How does a protein grip a surface where greasy and charged side chains lie side by side? The target here, a DUF6265 domain-containing protein from Sphingomonadales, offers β-strands that mix hydrophobic residues with glutamates, bordered by loops carrying aromatic, acidic and basic groups. A binder has to cover the nonpolar parts without leaving buried charges unpartnered.

The target sequence is: MTHPAPAQTVEGLGWLAGDWAELRGELLTEESWMPPRGGMLIGMNRAGTAERVAMFEFMRIAAGEGGRLALHVQPRGAPASAFPATAFTQNSITFENAAHDYPQRIRYWREGEVLMAEISLADGSKPFRWRFERKR

The starting binder, a 119-residue nanobody, is: QVQLQESGGGLVQAGGSLRLSCAASGTTFGPYLEGWYRQAPGKQREWVAGIFQNGTTFYADFVKGRFTISRDNAKNTVFLQMNSLKPEDTAVYYCNRKLLGRLGSDGPWGKGTQVTVSS

Here is the predicted structure of the unmutated complex.
Amino acid sequence: MTHPAPAQTVEGLGWLAGDWAELRGELLTEESWMPPRGGMLIGMNRAGTAERVAMFEFMRIAAGEGGRLALHVQPRGAPASAFPATAFTQNSITFENAAHDYPQRIRYWREGEVLMAEISLADGSKPFRWRFERKR
Amino acid sequence: QVQLQESGGGLVQAGGSLRLSCAASGTTFGPYLEGWYRQAPGKQREWVAGIFQNGTTFYADFVKGRFTISRDNAKNTVFLQMNSLKPEDTAVYYCNRKLLGRLGSDGPWGKGTQVTVSS
Repeated sequence: MTHPAPAQTVEGLGWLAGDWAELRGELLTEESWMPPRGGMLIGMNRAGTAERVAMFEFMRIAAGEGGRLALHVQPRGAPASAFPATAFTQNSITFENAAHDYPQRIRYWREGEVLMAEISLADGSKPFRWRFERKR
Repeated sequence: QVQLQESGGGLVQAGGSLRLSCAASGTTFGPYLEGWYRQAPGKQREWVAGIFQNGTTFYADFVKGRFTISRDNAKNTVFLQMNSLKPEDTAVYYCNRKLLGRLGSDGPWGKGTQVTVSS
């Protein structure tokens, strides 16, 4: 007899939805997330300059085996790598997969109107962050 | 488009040293992570060392202390200095440059350079 912890659902991730951009010098990084619907958030990113797209990824957040949310990332449309959720709050979520070389941890959170994204090793070392503002 | 070319491999006795180079050509814009990987016969490719564009380095546990990754920005070249080599370091060594994202791009890869360490 066990009492499972309530699974977080995608409906609690509405704060992630939107069209986001960070400009760092000439490097433009864009990320978009559809609002949660039907148990899934669907997203994408791309990065490059005005003249060239250098990278893109398709993404989804959905419950996987056992009801735990996971982030699935498809770089350039390749088969997804899955990062199960390990922590969340009202305005943050952390995904981890220690089997990856880098990153092993992916975090999203809000700071007011800003969407923060961070990748790192599992222990939080070697971080890299994006500070996204809503696109107008 | 970036193209990568490894060099510096060869045959060396155990305890010896080699310095691998990875020359990149083409336009690069970051943020990116460059790395060395290796693949021994019958094994999966495994990560060895990485260097961020800002020079920060990190290493797999099995090679830390023996190998040093570095970058010469003027030459657009990444190096792997390998000291105290062991027969188990025998592998084809590949370099890779990844533009950072949630996972980032999976390429490009170099063609590899053979390192053989005799006992």

None of these binders has been made or tested, so every structure and binding effect is a prediction. Residues are numbered sequentially along each chain, not by an antibody scheme. Each mutant is built on the best design so far and compared with it.

## Mutant 1: F52D

The binder's Phe52, in CDR2, rests against the target's Tyr102 and Lys126. What happens with an aspartate beside that lysine?

Result: F52D is predicted to weaken binding and is dropped. No reliable pose emerges. A possible salt bridge is probably poor compensation for losing the aromatic ring.

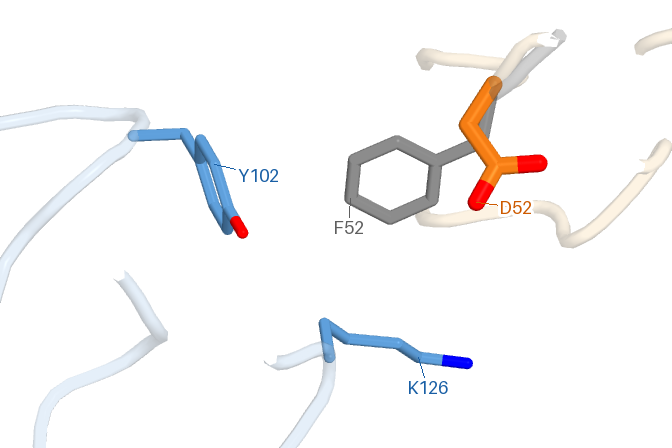
F52D, laid onto the earlier pose near Tyr102 and Lys126, with the old side chain gray, the new one orange and target residues blue. Only one of the repeated predictions is pictured each time, with dashes for its possible hydrogen bonds; some don't hold up in repeat predictions, and the text doesn't count them.

## Mutant 2: G104K

Gly104, in the binder's CDR3, makes a backbone hydrogen bond to the target's Glu57. How does lysine fare next to this acid?

Result: The mutant comes out behind in the prediction, so glycine stays. The binder's placement becomes uncertain, leaving no contacts to interpret. The loop may need glycine's small size or backbone freedom here.

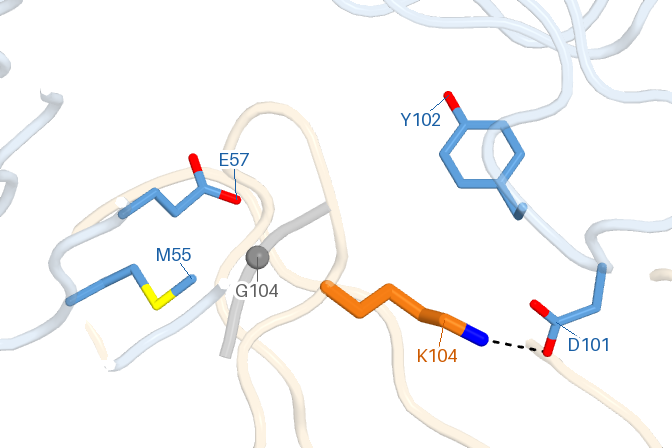
G104K with the target's Met55, Glu57, Asp101 and Tyr102.

## Mutant 3: G30F

In CDR1, the binder's Gly30 only grazes the target's Leu27. What does a large aromatic side chain do here?

Result: The modelled interaction gets much stronger, and G30F is carried forward. Phe30 lies against the target's Leu27, Ala47, Ala54 and Met55, apparently covering a hydrophobic patch that glycine left open. The binder's Ser105 also gains a hydrogen bond to the target's Arg76.

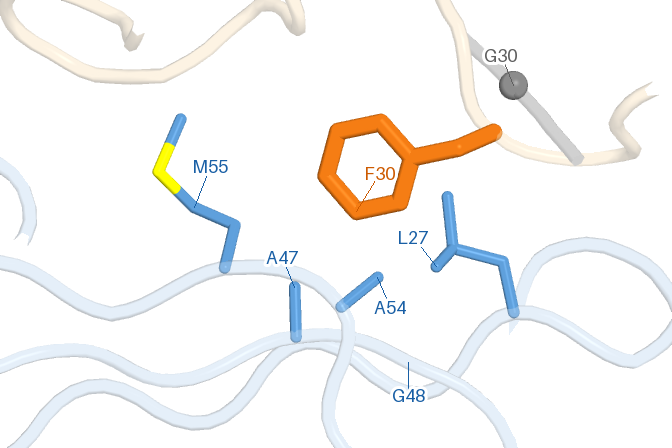
G30F with the target's Leu27, Ala47, Gly48, Ala54 and Met55.

## Mutant 4: R102G

The binder's Arg102, in CDR3, forms a salt bridge with the target's Glu31 and a backbone hydrogen bond to Glu57. It also presses against Met59, Val73, Ile106, Tyr108 and Trp130. What follows from removing its side chain?

Result: The modelled interface deteriorates, and arginine is retained. Gly102 merely brushes the target's Met55, Glu57, Ile119 and Trp130, while the binder's Phe30 loses part of its patch. Charge pairing and packing vanish together, so either could explain the loss.

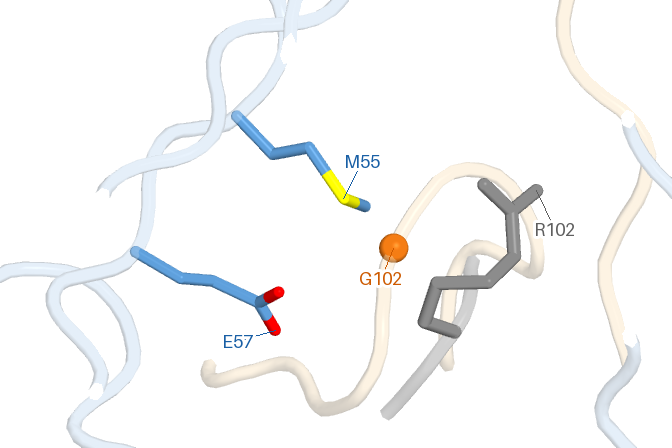
R102G with the target's Met55 and Glu57.

## Mutant 5: L103G

Next along CDR3, Leu103 touches the target's Val73, Pro75, Phe83 and His100, and its backbone bonds to Glu57. How does glycine compare?

Result: L103G is predicted to strengthen binding and joins the design. The backbone bond survives, though the side-chain packing goes. Elsewhere, the binder's Lys98 gains a salt bridge to the target's Asp101, Tyr37 packs against that aspartate, and Phe29 reaches the target's Ala54. Less bulk may let the binder settle more comfortably.

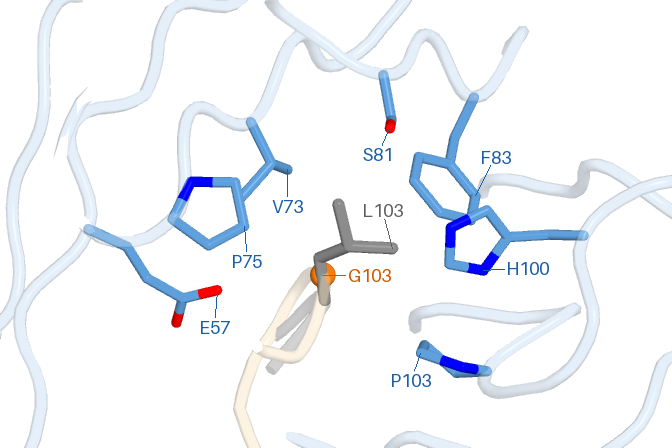
L103G with the target's Glu57, Val73, Pro75, Phe83 and His100.

## Mutant 6: L100K

The binder's Leu100, also in CDR3, sits against the target's Tyr102 and Phe128. What is the effect of a long, positively charged replacement?

Result: The modelled interaction gets weaker, so leucine remains. Lys100 contacts the target's Tyr102 and Trp130, but the pose shifts and the binder's Phe30 leaves the target's Leu27 and Ala47. Burying a charge among these rings is probably costly.

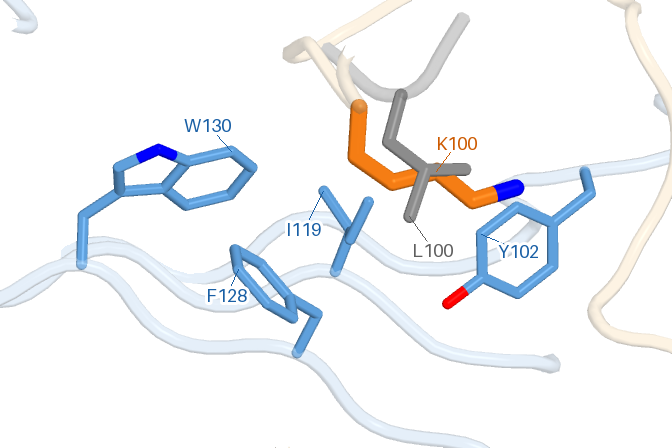
L100K with the target's Tyr102, Ile119, Phe128 and Trp130.

## Mutant 7: F52W

The binder's Phe52 still lies against the target's Tyr102 and Lys126. How does a larger ring system compare?

Result: Tryptophan comes out behind in the prediction and is not kept. It touches the same residues, but the binder's Phe58 loses contact with the target's Tyr102. The bulkier indole may disturb its neighbour's packing.

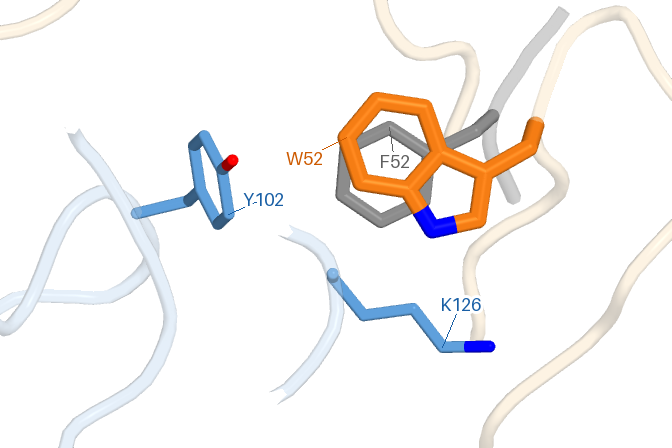
F52W with the target's Tyr102 and Lys126.

## Mutant 8: F29P

Phe29, in the binder's CDR1, contacts the target's Thr49, Arg52 and Ala54. What does a compact, rigid proline do in its place?

Result: Predicted binding is essentially unchanged, and the design keeps Phe29. Pro29 has no consistent contact with the target, while the binder's Lys98 picks up packing on the target's Tyr102. The ring at position 29 seems to contribute little, or its loss is offset.

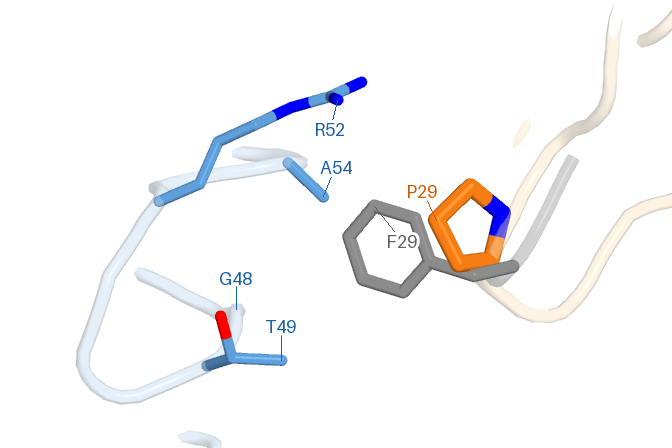
F29P with the target's Gly48, Thr49, Arg52 and Ala54.

## Mutant 9: R102L

The binder's Arg102 pairs with the target's Glu31, bonds through its backbone to Glu57, and lies against Met59, Val73, Tyr108 and Trp130. How does a purely hydrophobic side chain fare here?

Result: R102L is predicted to weaken binding and is set aside. Leucine keeps the backbone bond and packs against the target's Met59, Val73, Ile106 and Tyr108, but loses Glu31 and Trp130. With so much packing preserved, arginine's charge and reach look like the missing ingredients.

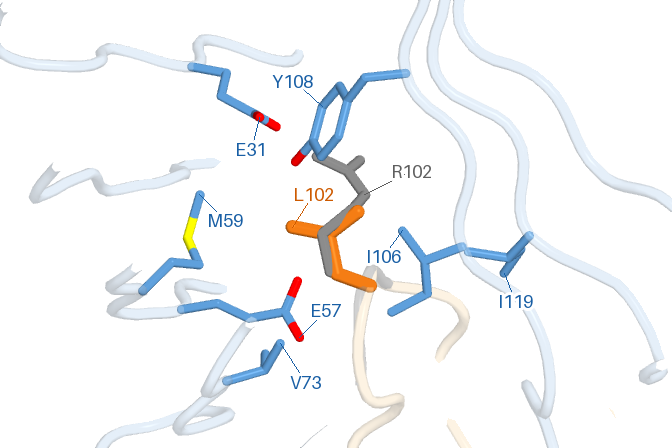
R102L with the target's Glu31, Glu57, Met59, Val73, Ile106 and Tyr108.

## Mutant 10: F52Y

Tyrosine differs by just a hydroxyl from the binder's Phe52, which contacts the target's Tyr102 and Lys126. What does that hydroxyl do?

Result: The modelled interface deteriorates, and phenylalanine stays. Tyr52 loses both partners and only skims the target's Pro127. As with tryptophan, the binder's Phe58 comes off the target's Tyr102. Since aspartate also does worse, this spot seems to suit a nonpolar ring of phenylalanine's size.

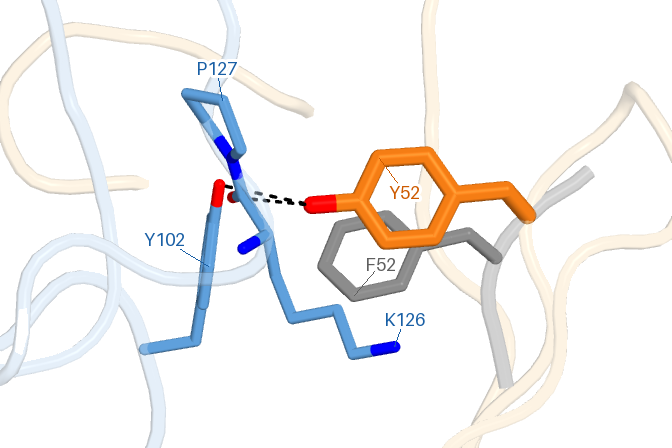
F52Y with the target's Tyr102, Lys126 and Pro127.

## Mutant 11: T56S

The binder's Thr56, in CDR2, leans on the target's Lys126. What comes of removing its methyl group?

Result: The mutant comes out ahead in the prediction and becomes the best design so far. Ser56 still touches Lys126, and the binder's Phe58 gains contact with the target's Asp101. These small differences do not clearly explain the gain.

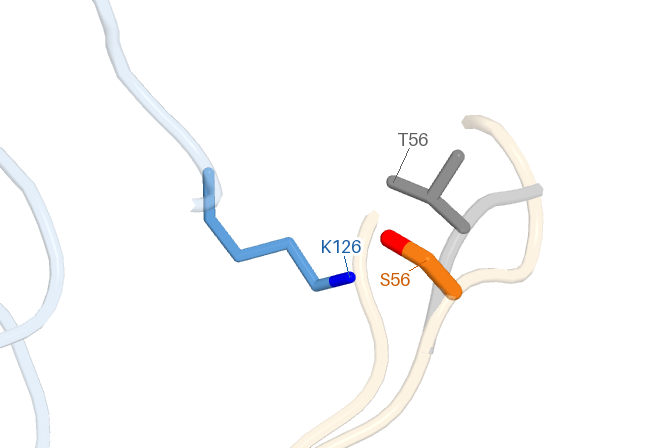
T56S with the target's Lys126.

## Mutant 12: L33N

Leu33, in the binder's CDR1, packs against the target's Tyr102. How does a polar side chain of similar size compare?

Result: The modelled interaction gets much weaker, so Leu33 is kept. Asn33 hardly reaches the tyrosine, and the binder's Phe58 loses the target's Asp101 and Tyr102. Ser56 of the binder gains a hydrogen bond to the target's Lys126, but this does not compensate. Leucine probably helps hold a hydrophobic cradle around the tyrosine.

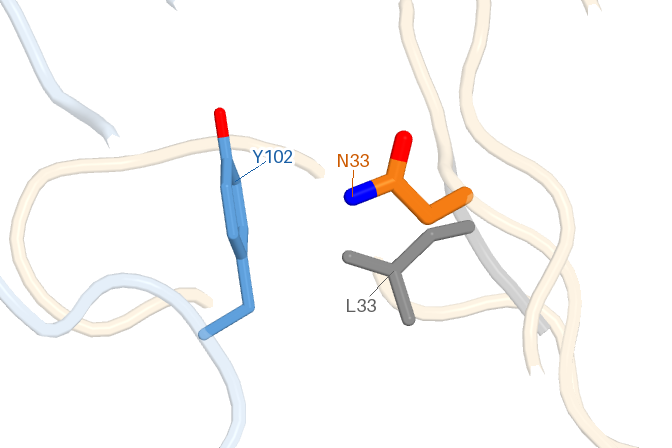
L33N with the target's Tyr102.

## Mutant 13: R102E

The binder's Arg102 still bridges to the target's Glu31, bonds to Glu57 through its backbone, and packs among Met59, Val73, Tyr108 and Trp130. What happens when its charge is reversed?

Result: R102E is predicted to weaken binding sharply and is discarded. No dependable pose is found. Repulsion from the target's Glu31 and Glu57 is a likely cause, consistent with a greater loss than either neutral substitution brings.

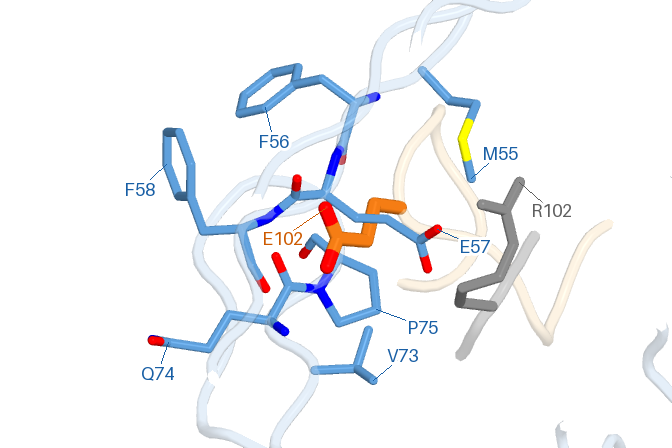
R102E, laid onto the earlier pose, with target residues including Met55, Glu57, Val73 and Pro75.

## Mutant 14: G101S

Gly101, in the binder's CDR3, makes only glancing contact with the target's Met55, Glu57, Pro103, Ile119 and Trp130. What does a small hydroxyl side chain do there?

Result: The modelled interface improves, and G101S is carried forward. Ser101 packs against Met55 and Glu57 and hydrogen-bonds to the glutamate. It seems to fill a small gap while giving the acid a partner. This apparently outweighs losses elsewhere, including the hydrogen bond from the binder's Lys98 to the backbone of the target's Tyr102.

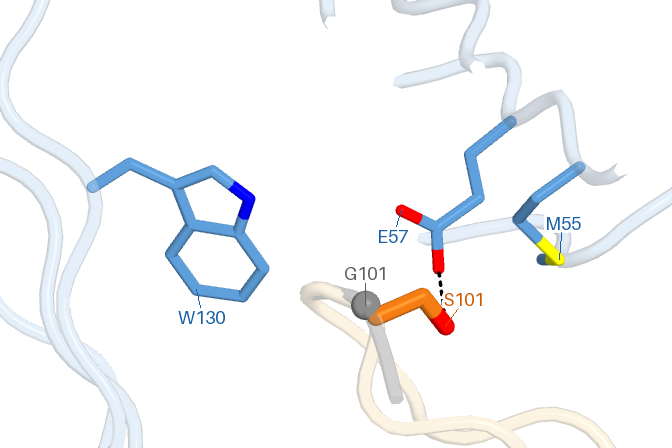
G101S with the target's Met55, Glu57 and Trp130.

## Mutant 15: K98L

The binder's Lys98, in CDR3, forms a salt bridge with the target's Asp101. How does an uncharged leucine fare?

Result: This mutant comes out far behind in the prediction, and lysine remains. Leu98 packs on the target's Tyr102, but the pose shifts and the binder's Phe30 leaves the target's Leu27, Ala47 and Met55. The salt bridge probably helps set the orientation of the whole nanobody.

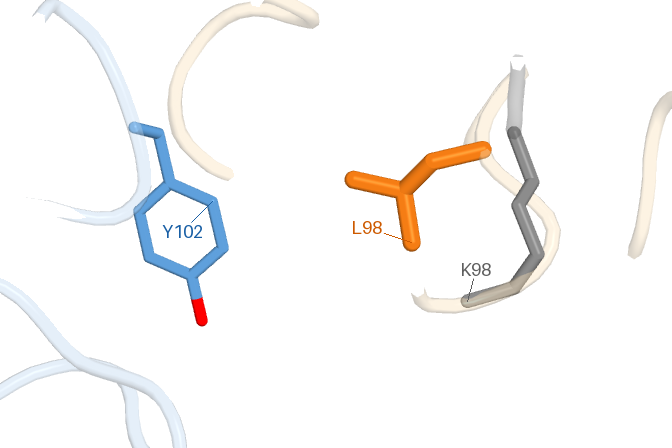
K98L with the target's Tyr102.

## Mutant 16: G103A

The binder's Gly103 meets the target through a backbone hydrogen bond to Glu57. What difference does a methyl group make?

Result: The modelled interaction stays about level, so glycine is retained. Ala103 keeps the bond and adds contact with the target's Val73 and Phe83, to no clear benefit. The position appears to accept small residues more readily than leucine.

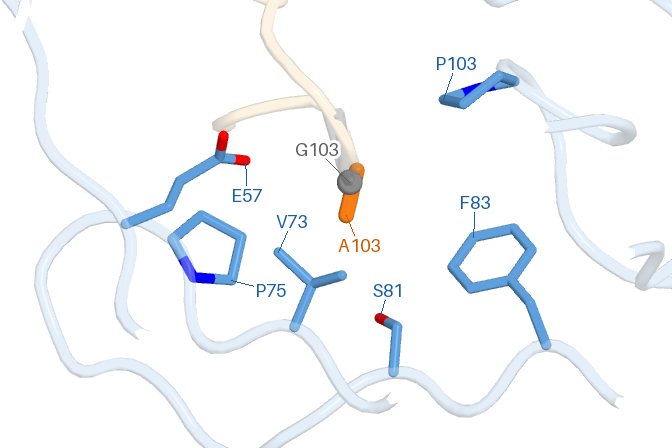
G103A with the target's Glu57, Val73, Pro75 and Phe83.

## What this target wants

The best design overall is G30F/T56S/G101S/L103G. It comes out far ahead of the starting nanobody in the prediction, with a confidently modelled interface.

Its sequence is: QVQLQESGGGLVQAGGSLRLSCAASGTTFFPYLEGWYRQAPGKQREWVAGIFQNGSTFYADFVKGRFTISRDNAKNTVFLQMNSLKPEDTAVYYCNRKLLSRGGSDGPWGKGTQVTVSS

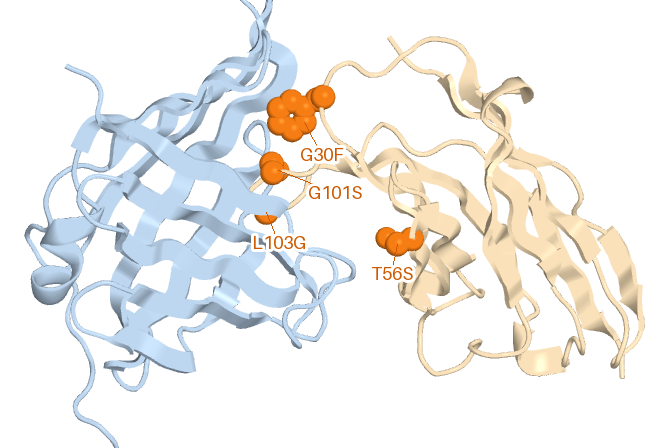
The final complex, with the target pale blue, the binder pale orange and the side chains that differ from the start as orange spheres.

The predictions favor a binder that pairs with the target's acids. Arg102 of the binder reaches Glu31, packs among the surrounding hydrophobic residues and hydrogen-bonds to Tyr108. The binder's Lys98 pairs with Asp101, which framework residues Tyr37 and Trp47 also contact. The target's Glu57 is engaged by the binder's Ser101 and the backbone at positions 102 and 103.

They also favor well-fitted nonpolar cover. The binder's Phe30 spans the target's Leu27, Ala47, Ala54 and Met55, while its Leu33, Phe52, Phe58 and Leu100 gather around the target's Tyr102. Elsewhere on the binder, small residues do best: serine at 56 and 101, glycine or alanine at 103, and glycine at 104. Position 29 tolerates proline.

The models argue against removing the binder's positive charge at 98 or 102, and especially against reversing it at 102. They also disfavor polar or charged replacements at 33, 52 and 100, a larger ring at 52, and long side chains at 103 or 104. More contact alone does not guarantee stronger predicted binding.